The target is the ricin B lectin domain-containing protein from Physalacriaceae.

Target sequence: MLCDKFLVLSSLFLATLAQLPLEVASGDQSVKFVNKHSDSSVRSYTLGTENIFVPFVAVNGSEHEEWDVSKTQGGYTIENVATGGFIKAEDKRLVTTESDGDATTFAISTAGEGSYVIKLPYEDLVWTVQDPVNYQGAVMLSPSVGSDAQLWYLDKVDECYAD

Starting minibinder sequence: MEAIPVTELEVSFDPLNLELTLRLKTEEGDFEYIISPTNPSVTAGAYSEGDILIIELNGERFEEPASDDQREGVVDIVSAILRRRQ

In silico complex, binder last:
Amino acid sequence: MLCDKFLVLSSLFLATLAQLPLEVASGDQSVKFVNKHSDSSVRSYTLGTENIFVPFVAVNGSEHEEWDVSKTQGGYTIENVATGGFIKAEDKRLVTTESDGDATTFAISTAGEGSYVIKLPYEDLVWTVQDPVNYQGAVMLSPSVGSDAQLWYLDKVDECYAD
Amino acid sequence: MEAIPVTELEVSFDPLNLELTLRLKTEEGDFEYIISPTNPSVTAGAYSEGDILIIELNGERFEEPASDDQREGVVDIVSAILRRRQ
Repeated sequence: MLCDKFLVLSSLFLATLAQLPLEVASGDQSVKFVNKHSDSSVRSYTLGTENIFVPFVAVNGSEHEEWDVSKTQGGYTIENVATGGFIKAEDKRLVTTESDGDATTFAISTAGEGSYVIKLPYEDLVWTVQDPVNYQGAVMLSPSVGSDAQLWYLDKVDECYAD
Repeated sequence: MEAIPVTELEVSFDPLNLELTLRLKTEEGDFEYIISPTNPSVTAGAYSEGDILIIELNGERFEEPASDDQREGVVDIVSAILRRRQ
């Protein structure tokens, strides 16, 4: 009797982890998006910038590189912890907006070796770090080509001692 | 060392070019600086003293009370640009 209930709960719990860990997908656990190619995490500031970006050199960690992912119908919305800005796609650009109603819903899929691809649903446009020599680390949308610049680790932010 | 008080700071960052534009309105006049990896003639520094943002540009020192978010952004981005020049 208890074994049957426990097994049912375990199955439901496992099913909710199919794409992202439950605590990440619920927004309970902030993450950093670390690019496999650049080994840098995406950040945003309220400095009149329109693009989110990875630094081309090391920069001290802060809430500017920390994001809350929330499951929605059809994907996920992504909010910056420091600024409250939501990531929005505008053509090939990834920007932030203050309105959650304007936030883009992204698809996030596993891509092997603990990595993920982040993309527009129904389009072959994935988050891509531009060449840091030529593009200074901007994150843009490009067709998938299997490049490490299009692969991401979702690193959990340290809990109560993250600062 | 004397700092020029900034009455209005306008900041614009272009991450595609790593170009930070600072417009500083002061009683001594308006100053505009463009800080980038490809413009090494602009000597720059940025740091916080408490709630005050300190900006050092070409031998001039400016101070501006700013929101924590703007202050952190200017400090981080100036640091990133200076490290890119290396």

All structures here are predictions, and every binding outcome is computed from them rather than measured.

What happens when the binder's helix takes tryptophan in place of Gln70 and phenylalanine in place of Ile81? Predicted binding is about unchanged, so the starting design remains the parent, the best design so far. Trp70 rests on the target's Leu47 as glutamine did, and Phe81 finds a new contact with target Phe56. But the binder shifts, and its Phe13 loses a backbone hydrogen bond to Leu47, so gains and losses may cancel.

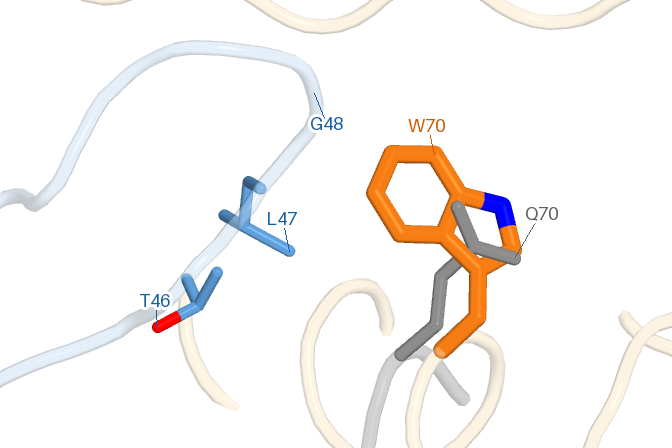
Tryptophan (orange) in place of Gln70 (gray), with target Thr46, Leu47 and Gly48 (blue). In every panel, a dashed line is a polar contact in that particular model; the text goes by what most predictions agree on, which may be fewer bonds.

What about proline in place of Leu18, on the second strand, and lysine in place of Asp76, on the helix? Predicted binding is reduced, and the parent stays. There, Leu18 touches target Gln136, while Asp76 forms a salt bridge with target Arg43 and a hydrogen bond to target Tyr45. The candidate cannot be placed reliably, but lysine might repel Arg43, and proline might distort the strand.

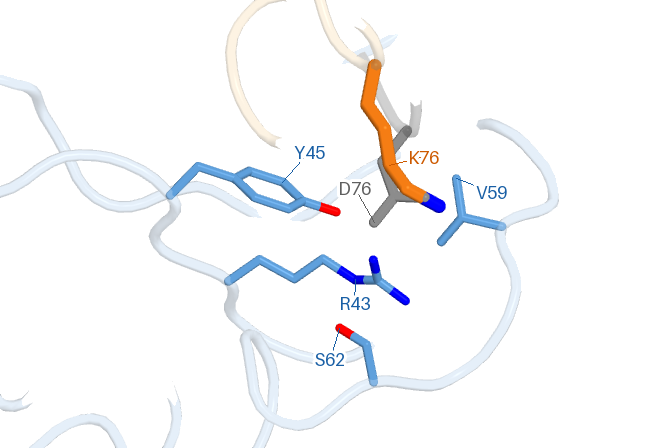
Lysine in place of Asp76, with target Arg43 and Tyr45.

How does tryptophan in place of Phe13 fare alongside threonine in place of Asp76? The pair reduces predicted binding and is dropped. The parent's Phe13, on the first strand, lies against target Leu47 and Phe53. With no dependable model of the new complex, we can only suspect that tryptophan crowds this spot or that neutral threonine forfeits the salt bridge.

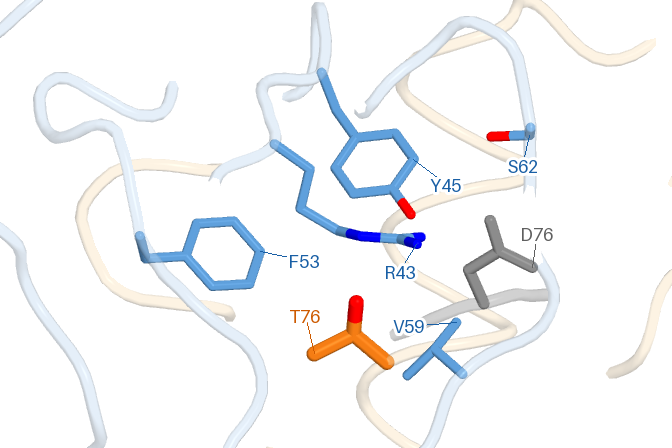
Threonine in place of Asp76, overlaid on the parent's pose, with target Arg43 and Tyr45.

And if we put alanine in place of Phe13 and glycine in place of Ile77? Predicted binding is reduced, and neither substitution is kept. Both original side chains press on target Phe53, and without them the binder's position is uncertain. Lost hydrophobic surface is a plausible cause, and glycine may also loosen the helix.

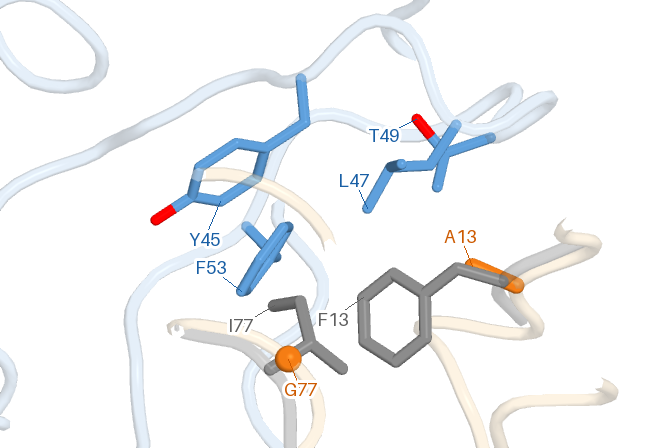
Alanine in place of Phe13 and glycine in place of Ile77, overlaid on the parent's pose, with target Leu47 and Phe53.

What do you expect from glutamine in place of Leu16, tyrosine in place of Gly73 and tryptophan in place of Arg84? Together they reduce predicted binding, so the parent stands. Its loop residue Leu16 touches target Ala138. On the helix, Gly73 grazes target Tyr45 and Leu47, and Arg84 grazes target Phe56, Val133 and Gln136. Tyrosine may not fit where glycine sat, but the candidate has no trustworthy pose, and any of the three could be responsible.

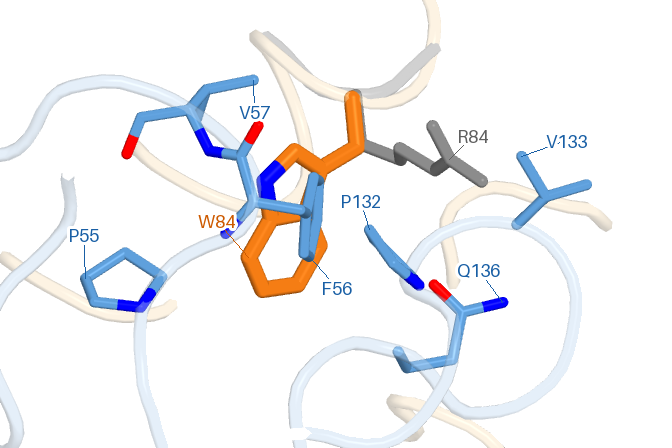
Tryptophan in place of Arg84, overlaid on the parent's pose, with target Phe56, Val133 and Gln136.

What does isoleucine in place of Arg84 do alone? Predicted binding is improved, and this candidate becomes the parent. Where arginine only brushed the target, isoleucine settles against target Tyr135, which the binder's Leu18 now reaches too. A compact hydrophobic side chain probably suits that aromatic ring better than a long, charged one.

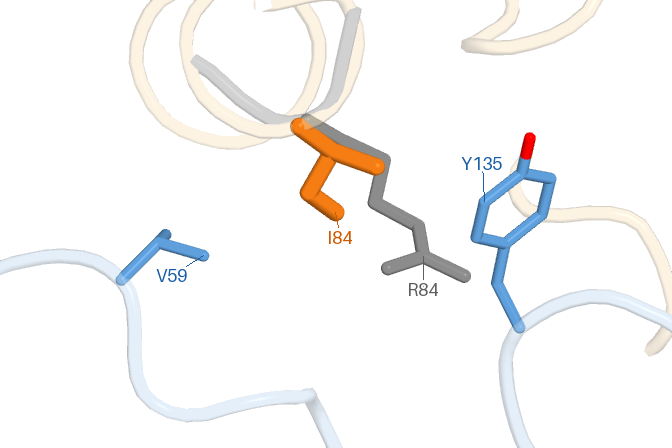
Isoleucine in place of Arg84, with the earlier binder overlaid on the new pose beside target Val59 and Tyr135.

How about proline in place of Gly73 with valine in place of Ile77? Predicted binding is sharply reduced, and both are discarded. In the parent, Ile77 rests on target Tyr45 and Leu47, which Gly73 just skims. No reliable arrangement emerges for the candidate. Proline may break the helix and valine may reach too short, though their effects cannot be separated.

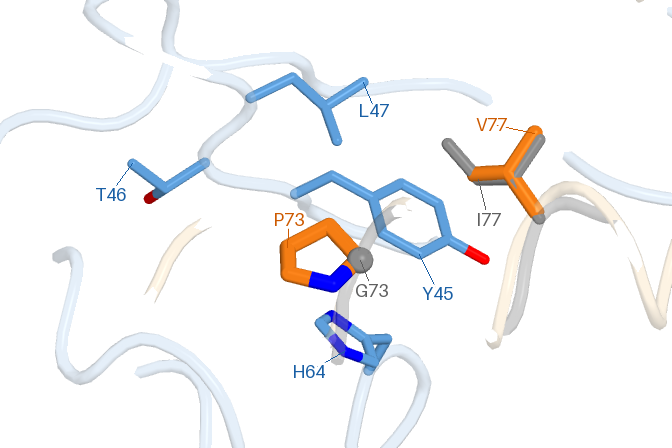
Proline in place of Gly73 and valine in place of Ile77, overlaid on the parent's pose, with target Tyr45 and Leu47.

What follows from serine in place of Asp76? Predicted binding is greatly reduced, so aspartate stays. In the parent it pairs with target Arg43 and hydrogen-bonds to target Tyr45 and Ser62, whereas the candidate cannot be positioned with confidence. Serine, shorter and uncharged, presumably cannot sustain that network. This lone substitution suggests that losing Asp76 also hurt the lysine and threonine candidates.

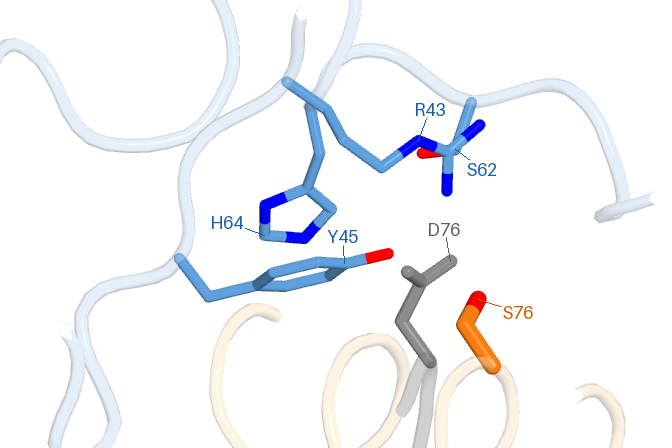
Serine in place of Asp76, with target Arg43, Tyr45 and Ser62.

Where does leucine in place of Phe13 leave us? Predicted binding is much the same, and the parent keeps phenylalanine. That ring now sits on target Val54 and Phe56, while leucine instead touches target Leu47 and makes a backbone hydrogen bond with it. The binder's Leu18 leaves Phe56 and its Ala80 reaches target Val59, so one set of contacts seems to trade for another.

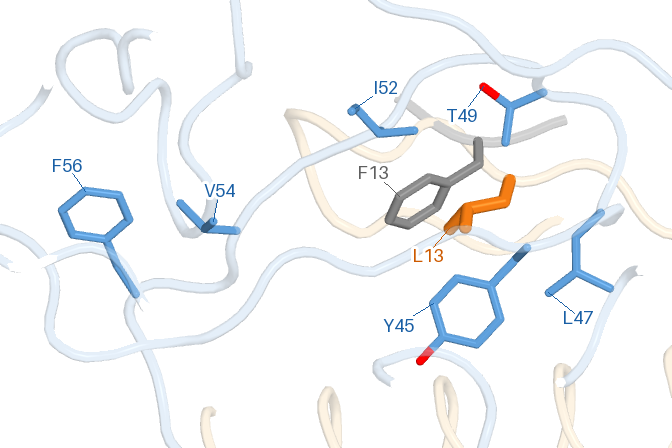
Leucine in place of Phe13, with target Leu47, Val54 and Phe56.

What if the helix carries glutamate in place of Asp68 and alanine in place of Glu72? The pair improves predicted binding and is carried forward. Asp68 had no consistent partner, but the longer Glu68 hydrogen-bonds to target His64. Glu72 hardly reached that histidine, whereas Ala72 tucks against target Tyr45. The binder's Asp69 also gains hydrogen bonds to target Thr46. This stretch of helix appears to seat better, though neither substitution can claim the credit alone.

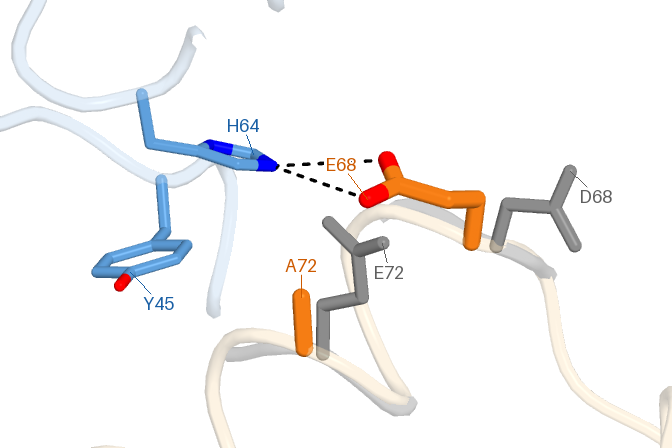
Glutamate in place of Asp68 and alanine in place of Glu72, with the earlier binder overlaid on the new pose beside target Tyr45 and His64.

Farther along the helix, what comes of asparagine in place of Ala80? Predicted binding is improved, giving a new parent. Asparagine keeps alanine's contact with target Phe56 and adds a hydrogen bond to the backbone of target Val57. The gain likely comes from its amide satisfying a polar backbone group without sacrificing packing.

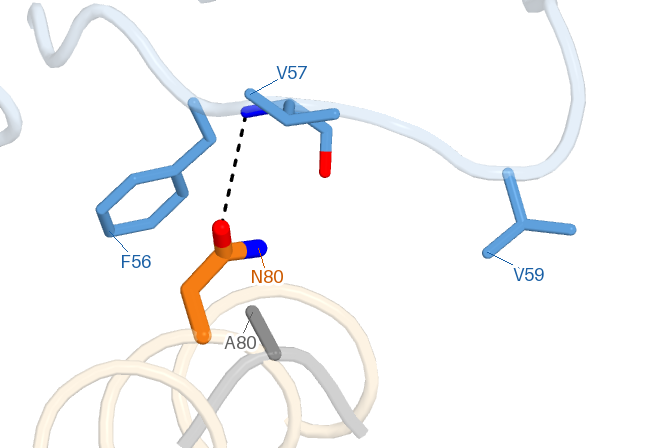
Asparagine in place of Ala80, with target Phe56 and Val57.

How does the design respond to tyrosine in place of Ala72? Its predicted binding is reduced, and alanine is retained. Tyrosine lies against target Ser62 and His64 instead of Tyr45, and the histidine's hydrogen bond passes from the binder's Glu68 to its Asp69. The ring may be disturbing a favorable arrangement around His64.

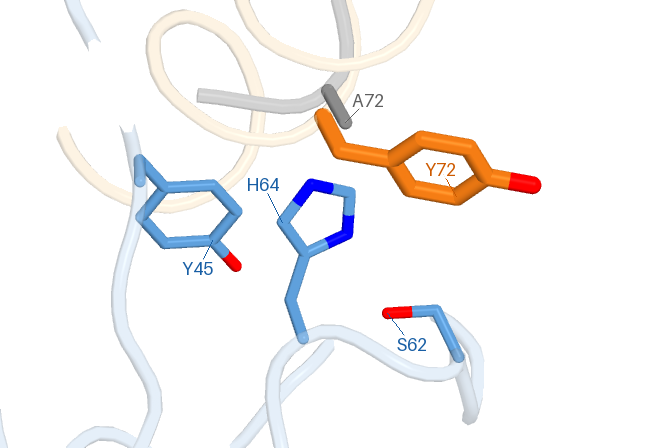
Tyrosine in place of Ala72, with target Tyr45, Ser62 and His64.

What of lysine in place of Ser12, serine in place of Asp69 and methionine in place of Gln70? With these three, predicted binding is improved, and all pass into the parent. Methionine lies against target Leu47, which glutamine was only grazing, a plausible hydrophobic gain. Serine keeps a hydrogen bond to the backbone of target Thr46 but gives up aspartate's other hydrogen bonds. Position 12 has no lasting target contact before or after, so contacts reveal no role for lysine. Which substitution matters most remains open.

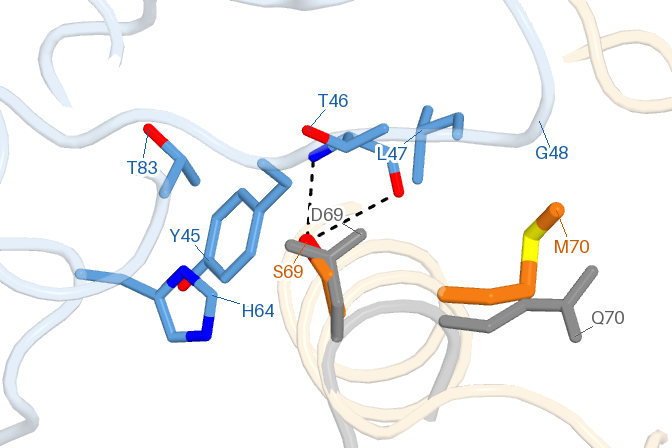
Serine in place of Asp69 and methionine in place of Gln70, with target Thr46 and Leu47.

What would you guess for glutamate in place of Ser69, glutamate in place of Arg83 and leucine in place of Ile84? Predicted binding is reduced by a wide margin, and the parent stays. Glu69 loses serine's hydrogen bond to target Thr46, and Glu83 loses arginine's contact with target Val57. Leu84 meets target Gln136, whereas Ile84 by now only brushes target Asn134 and Tyr135. The binder's Glu68 and Ala72 also let go of target His64 and Tyr45, so perhaps a second negative charge beside Glu68 unsettles that end of the helix.

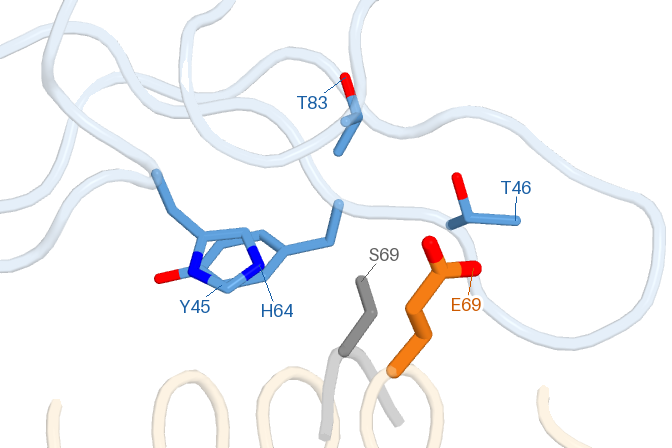
Glutamate in place of Ser69, with target Tyr45, Thr46 and His64.

And tryptophan in place of Ala72 with phenylalanine in place of Ile84? Predicted binding is essentially unchanged, so neither is adopted. Tryptophan only skims target Tyr45, where alanine sat snugly, while phenylalanine turns isoleucine's glancing contact into packing against target Tyr135 and Gln136. A loss at one site may offset a gain at the other.

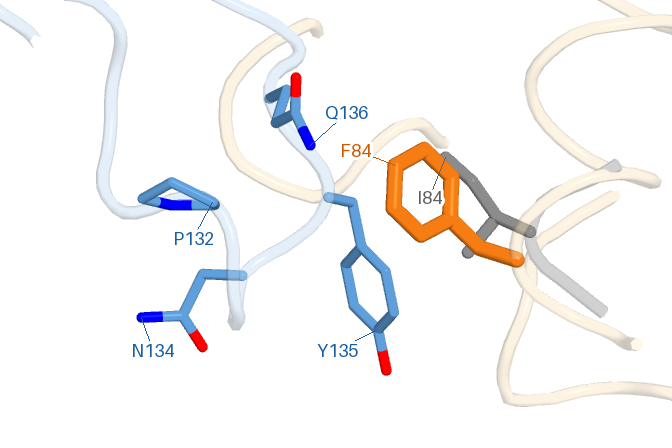
Phenylalanine in place of Ile84, with target Asn134, Tyr135 and Gln136.

The best design overall therefore carries Lys12, Glu68, Ser69, Met70, Ala72, Asn80 and Ile84. Its predicted binding is greatly improved over the start, and its interface is modelled with confidence.

Final sequence: MEAIPVTELEVKFDPLNLELTLRLKTEEGDFEYIISPTNPSVTAGAYSEGDILIIELNGERFEEPASESMRAGVVDIVSNILRIRQ

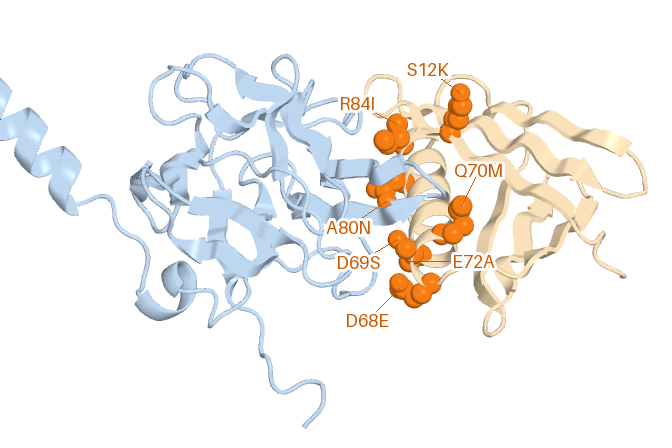
The final complex, with the target pale blue, the binder pale orange and side chains that differ from the start as orange spheres.

So what does this target want from a binder? The predictions most clearly favor aspartate at binder position 76, engaging target Arg43 and Tyr45. They favor hydrophobic side chains at 13, 18 and 77 over the target's Ile52, Val54 and Phe56 patch, with leucine about as good as phenylalanine at 13. Single substitutions support asparagine at 80, bonding to the backbone of target Val57, and isoleucine over arginine at 84, near target Tyr135. Support from combined substitutions is less direct: glutamate at 68 for target His64, serine at 69 for Thr46, methionine at 70 for Leu47, alanine at 72 for Tyr45, and keeping arginine at 83 against Val57.

The predictions disfavor replacing the binder's Asp76 or putting tyrosine at 72. More tentatively, since these changes never appear alone, they argue against proline at 18 or 73, tyrosine at 73, stripping down the side chains at 13 and 77, and glutamate at 69 and 83.